# Reshaping a nanobody against an ArnR1-like protein

Our target was the ArnR1-like winged helix-turn-helix domain-containing protein.

Target sequence: MIFEDLIGLLKKKGFKDTLFVLTKQPNNKVDKHTFYNELNKFSYYNSFFRVKDDLIKKGLIEIENSNKIKYIKLTKKGLDVYNKLDEINNLVKT

Starting nanobody, numbered sequentially rather than by an antibody scheme: DVQLVESGGGLVQPGGSLRLSCVASGFTFSSYEMGWVRQAPGKGLEWVSDIDKEGETYYADSVKGRFAISRDNAKNTLYLQMNRLKPEDTAVYYCARHSDKFDSSSEFGIDIAGQGTQVTVSS

Computed backbone of the complex, before any changes:
Amino acid sequence: MIFEDLIGLLKKKGFKDTLFVLTKQPNNKVDKHTFYNELNKFSYYNSFFRVKDDLIKKGLIEIENSNKIKYIKLTKKGLDVYNKLDEINNLVKT
Amino acid sequence: DVQLVESGGGLVQPGGSLRLSCVASGFTFSSYEMGWVRQAPGKGLEWVSDIDKEGETYYADSVKGRFAISRDNAKNTLYLQMNRLKPEDTAVYYCARHSDKFDSSSEFGIDIAGQGTQVTVSS
């Protein structure tokens, strides 16, 4: 089926919400607790965990450890995907 | 089997206090980061607070300065002291165990194994 992988991701609330939070962070990277705080503003904690493994497997995000602090980072690929989806969304608006 | 048993919830007026407890069994409690999450009626889970193995604490902005997380590793017990409670704190509160395995081959996960404890803040 055409676009099946993409449609599968787009159906998951956590996909959009995760990428949105990360695109607003300096260097597209943030510690996990700040990330949770940003999600609490408009989304849900468990929405991230439902997509986390898939986003890592597809190379859209990375998890980094530094001195006991766990960071979530949007990869270059993840940013490109986000920007292209934003472009497509603008094309299909009325 | 991992078991997390939450208690200490109840009905309280705005400005009141409650202390939640979570008794853990079936794993080495001192080896895990632990936390609290909550679920308001009709909503998803909201992160509340975490405490790591060394006792360092972290709070959601909505509860910072009002809630205090702590642990007693000798009693396998996690606590949440909730002060200056507000109606928006009304939720079922769940104790959560975190995985410390952040590497490329390990699952990063969270366990919510208990039934939670209801906190209702109403005048």

All structures and binding effects here were model predictions, and experiments might show something different.

## The CDR2 edge and the target's H33

When D50->Q was introduced into the starting nanobody, our first parent sequence, predicted binding declined sharply. The binder's aspartate had rested against the target's H33 and hydrogen-bonded to it. With glutamine, which is longer and uncharged, the nanobody could not be placed reliably. The short carboxylate probably suited that histidine, and D50 stayed.

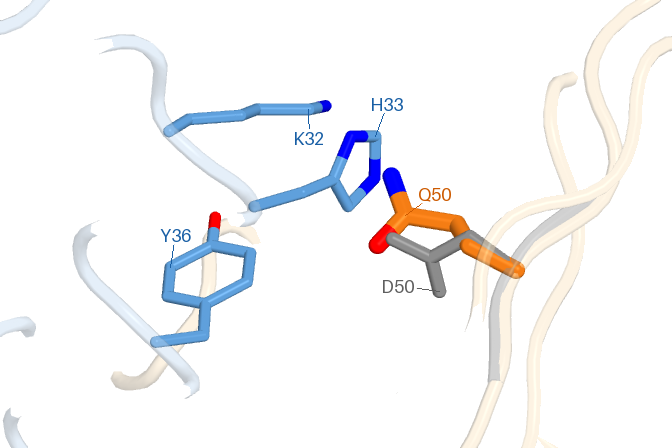
D50->Q laid onto the parent's pose near target K32, H33 and Y36, with the old side chain gray, the new one orange and target residues blue. Throughout, dashed lines are the polar contacts of just the one model drawn; the text counts only contacts that most of the models share.

## CDR3 and the target's aromatic patch

F108->N in the binder, compared with the parent sequence, produced about equivalent predicted binding. The phenylalanine had lain against the target's F48, F49 and K52, with a backbone hydrogen bond to K52. The small, polar asparagine held no lasting contact, and the pose shifted. The contacts did not explain why this cost so little. The replacement was not kept.

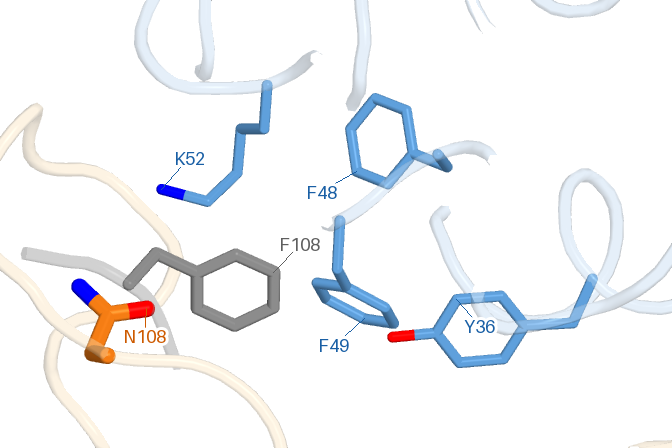
F108->N beside target Y36, F48, F49 and K52.

Modeling suggested that, upon I110->M, the binder gained affinity. Isoleucine had touched the target's Y45 and F49; methionine lay against Y36 and Y45 and added a backbone hydrogen bond with Y45. Its flexible, unbranched chain may have fitted the tyrosines better, outweighing the loss of the bond between binder F108 and target K52. This variant became the parent sequence.

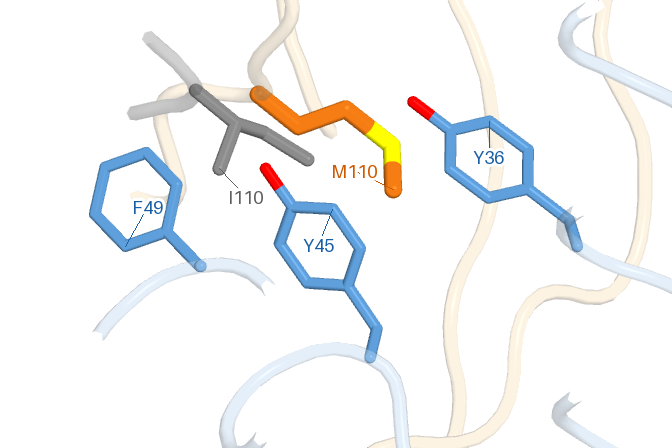
I110->M among target Y36, Y45 and F49.

When E54->D, F108->I and M110->E entered the parent sequence together, predicted binding improved. In CDR2, D54 grazed the target's K68, where E54 had had no steady partner. Binder F108 had by then been surrounded by target K32, F35, Y36, F48, K52, I63, K70 and I72. Isoleucine kept the lysines and isoleucines, exchanged those aromatics for F49, and restored the backbone hydrogen bond with K52.

Binder E110 still touched and hydrogen-bonded to target Y45, but traded Y36 for F49. No single replacement could take the credit, and all three passed into the new parent sequence.

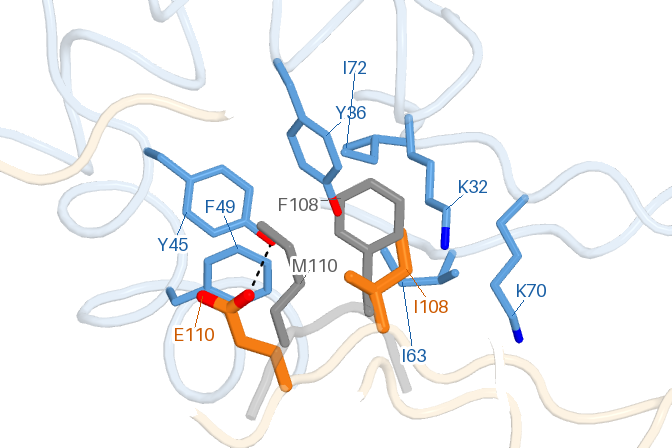
F108->I and M110->E with target K32, Y36, Y45, F49, I63, K70 and I72.

## The middle of CDR3 and the target's wing

S105->E, E107->F and G109->V together produced much looser predicted binding than the parent sequence. Position 105 stayed free of the target. F107 met the target's F49 in place of a backbone hydrogen bond with K70, while V109 lost glycine's faint touch on F49 and K52.

The pose shifted: binder S99 and F102 gained contacts on the strands of the target's wing, but I108 let go of target K32 and K52. That looked like a poor exchange, though no one replacement could be blamed, and none was kept.

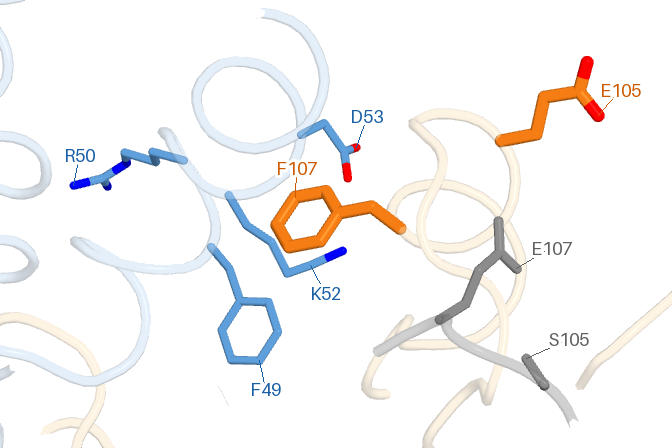
E107->F and S105->E near target F49, R50, K52 and D53, with the old binder laid onto the new pose.

Modeling suggested that, upon S106->D, the binder roughly retained its affinity. Serine had brushed the target's I63, and aspartate brushed K52 and D53 instead. Binder D61 gained a hydrogen bond and close contact with target N37, while binder E107 lost its bond with target K70. These changes may have cancelled out, and the parent sequence stood.

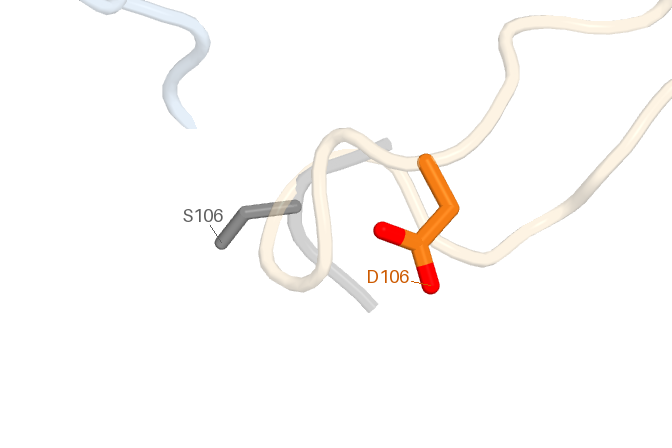
S106->D, with the old binder laid onto the new pose and no target residue close enough to draw.

When S105->D was introduced, predicted binding held steady. Unlike serine, the aspartate made backbone hydrogen bonds with the target's N65 and K70, and binder D61 again engaged target N37. Extra hydrogen bonds brought no clear gain, perhaps because they merely replaced bonds to water. S105 remained.

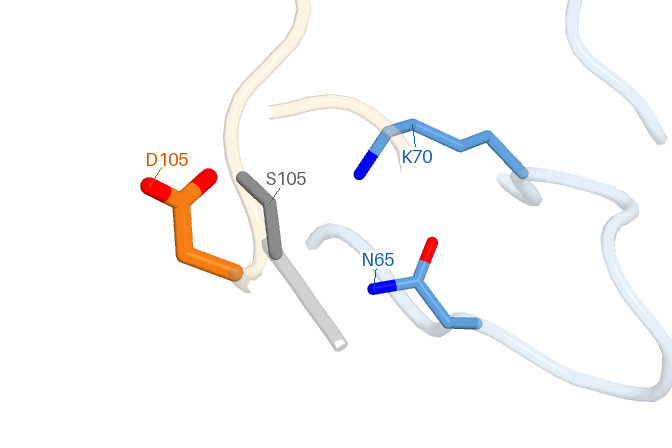
S105->D beside target N65 and K70.

D100->W, D103->G and G109->W, compared as a set with the parent sequence, produced looser predicted binding. W100 leaned on the target's K70 but could not keep aspartate's salt bridge to it. Position 103 had no stable contact either way. W109 spread across target K32, Y36, F49, K52, K70 and I72, far beyond glycine's reach.

But the pose moved, parting binder K43 from target Y44 and breaking the backbone hydrogen bonds of binder L45 and E107 with target N46 and K70. The added bulk apparently did not repay these losses, and the variant was dropped.

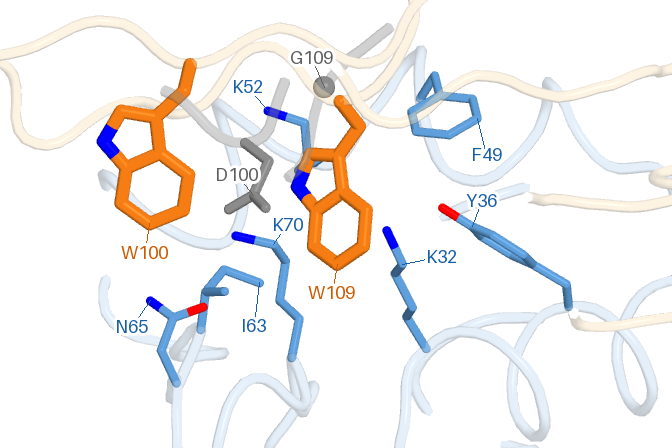
G109->W and D100->W among target K32, Y36, F49, K52, I63, N65 and K70.

Upon S105->T, the modelled binder kept about the same affinity. Neither serine nor the slightly larger threonine held on to the target, consistent with a tolerant, exposed position. The parent sequence was unchanged.

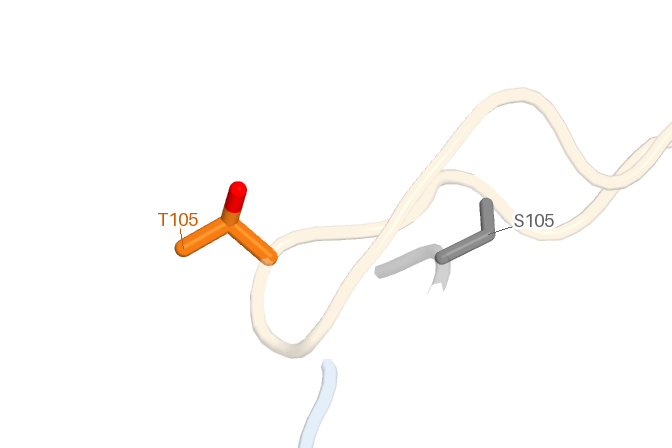
S105->T, with the old binder laid onto the new pose and no target residue within drawing range.

When E107->K went into the parent sequence, predicted binding declined. The backbone hydrogen bond with target K70 disappeared, the new lysine found no partner, and in the shifted pose binder I108 lost target K32 and K52. A positive charge was plausibly unwelcome near this lysine-rich surface, and E107 stayed.

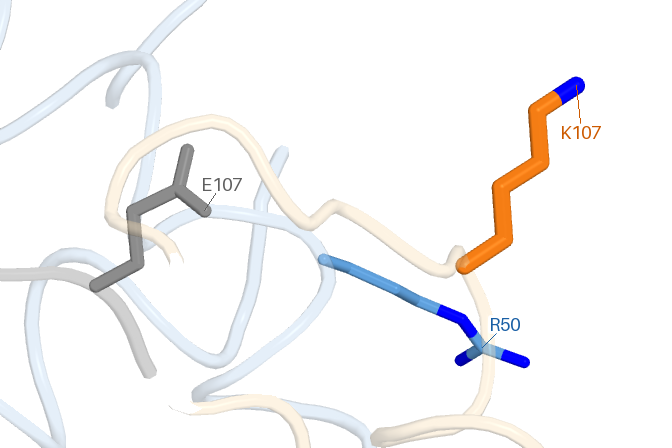
E107->K near target R50, with the old binder laid onto the new pose.

G109->K in the binder produced far looser predicted binding than the parent sequence. Glycine had only skimmed the target's F49 and K52, yet with lysine, which made no lasting contact, the nanobody took a different pose altogether. The loop may have needed glycine's small size or backbone freedom. The replacement was discarded.

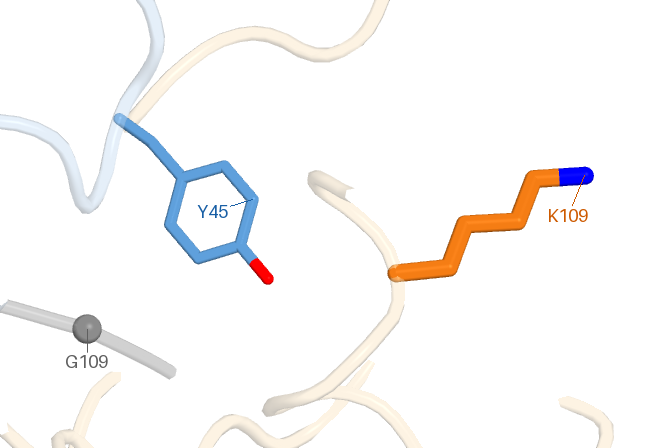
G109->K near target Y45, with the old binder laid onto the new pose.

## The CDR2 flank and CDR3 across the target's helices

Modeling suggested that, upon Y58->F, the binder lost a great deal of affinity. Both rings sat against the target's H33, but the pose shifted, and binder K43, L45 and E107 lost their respective links to target Y44, N46 and K70. Only a hydroxyl had been removed, and the local contacts did not explain its importance. Y58 was retained.

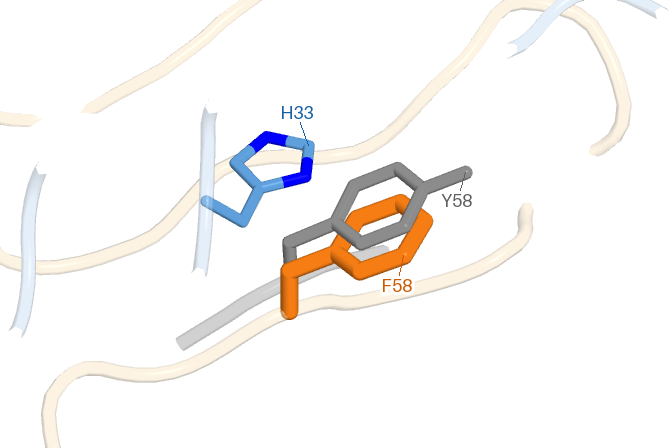
Y58->F beside target H33.

When D103->N was introduced into CDR3, predicted binding weakened. Neither residue touched the target consistently, so the contacts offered no explanation. The negative charge might have helped at a distance or supported the loop's shape. D103 stayed.

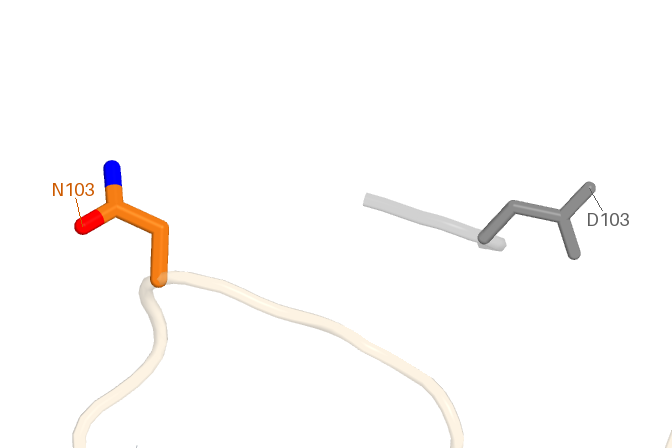
D103->N, with the old binder laid onto the new pose and no target residue near enough to show.

E110->M in the binder, compared with the parent sequence, produced tighter predicted binding. Glutamate had contacted the target's Y45 and F49, hydrogen-bonding to Y45; methionine returned to Y36 and Y45, with its backbone hydrogen bond to the latter. Binder D61 and H98 gained hydrogen bonds to target N37 and K32, although V37 and W47 drew away from target Y45, and I108 no longer pressed against target K52.

The aromatic patch seemed to prefer a flexible, nonpolar chain, so the earlier triple replacement had probably succeeded despite its glutamate. This variant became the parent sequence.

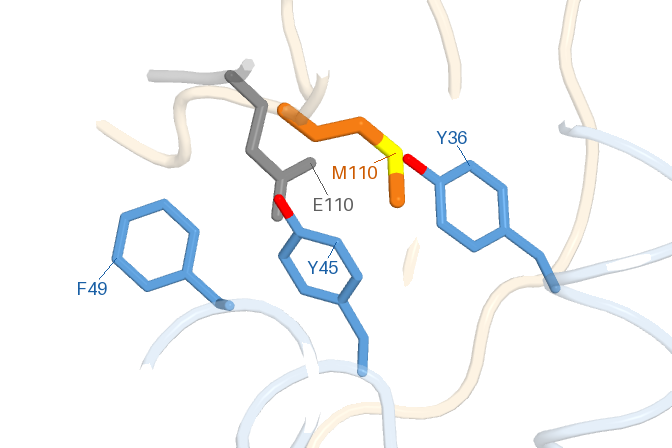
E110->M among target Y36, Y45 and F49.

Modeling suggested that, upon G109->L, the binder's affinity fell steeply. Glycine had lightly touched the target's Y36, Y45 and K52, whereas leucine settled against F49 and K52. The pose shifted, costing binder H98 its contact and D100 its salt bridge with target K32, and I108 its backbone hydrogen bond with target K52. A side chain here again appeared to disturb the loop, and G109 remained.

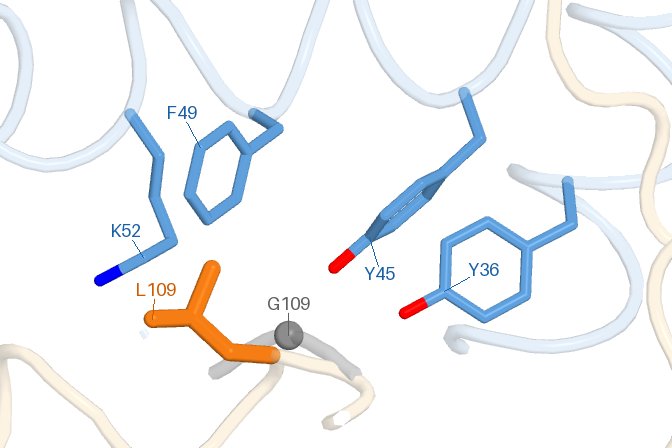
G109->L beside target Y36, Y45, F49 and K52.

When Y58->R was introduced into the parent sequence, predicted binding declined severely. Tyrosine had rested on the target's H33; with arginine, no dependable pose emerged. Together with the phenylalanine variant, this suggested that the site favored tyrosine's ring and hydroxyl in combination. The replacement was not kept.

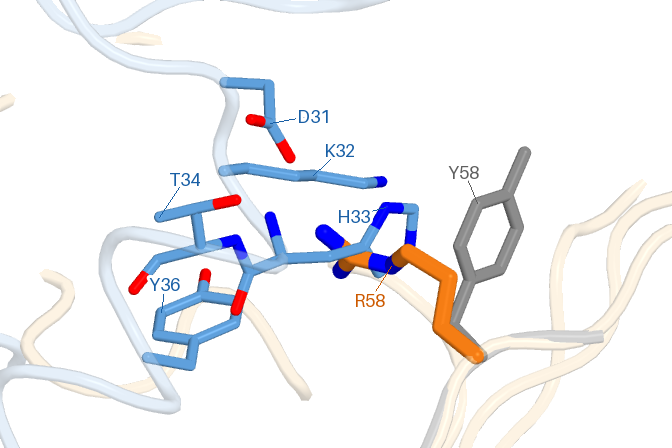
Y58->R laid onto the parent's pose near target D31, K32, H33, T34 and Y36.

## The whole interface

The best design came from the E110->M variant and was predicted to bind far better than the starting nanobody, from which it differed by E54->D, F108->I and I110->M.

Final sequence: DVQLVESGGGLVQPGGSLRLSCVASGFTFSSYEMGWVRQAPGKGLEWVSDIDKDGETYYADSVKGRFAISRDNAKNTLYLQMNRLKPEDTAVYYCARHSDKFDSSSEIGMDIAGQGTQVTVSS

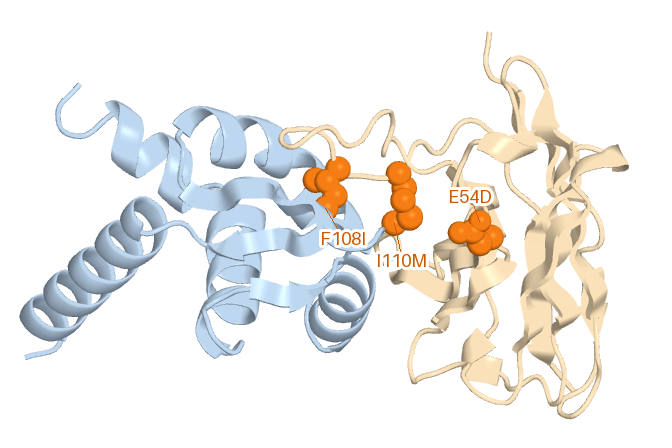
The final complex, with the target pale blue, the binder pale orange and side chains that differ from the start as orange spheres.

So what did this target want? The predictions favored methionine at binder position 110, against target Y36 and Y45. They also favored nonpolar I108, among target K32, F48, I63, K70 and I72, together with D54, which finally formed a salt bridge with target K68, though those two contributions were never separated. Around the target's H33, they favored the binder's short, acidic D50 and an intact Y58. Binder E33 and D100 paired with target K32, while framework residues L45, W47 and D61, never varied, held the target's stretch from H33 to N46.

In CDR3, the predictions favored keeping glycine at 109 and acids at 103 and 107, while 105 and 106 tolerated the small polar replacements tried alone. They argued against introducing positive charge at 58, 107 or 109, and against bulk that won local contacts while displacing the rest of the interface.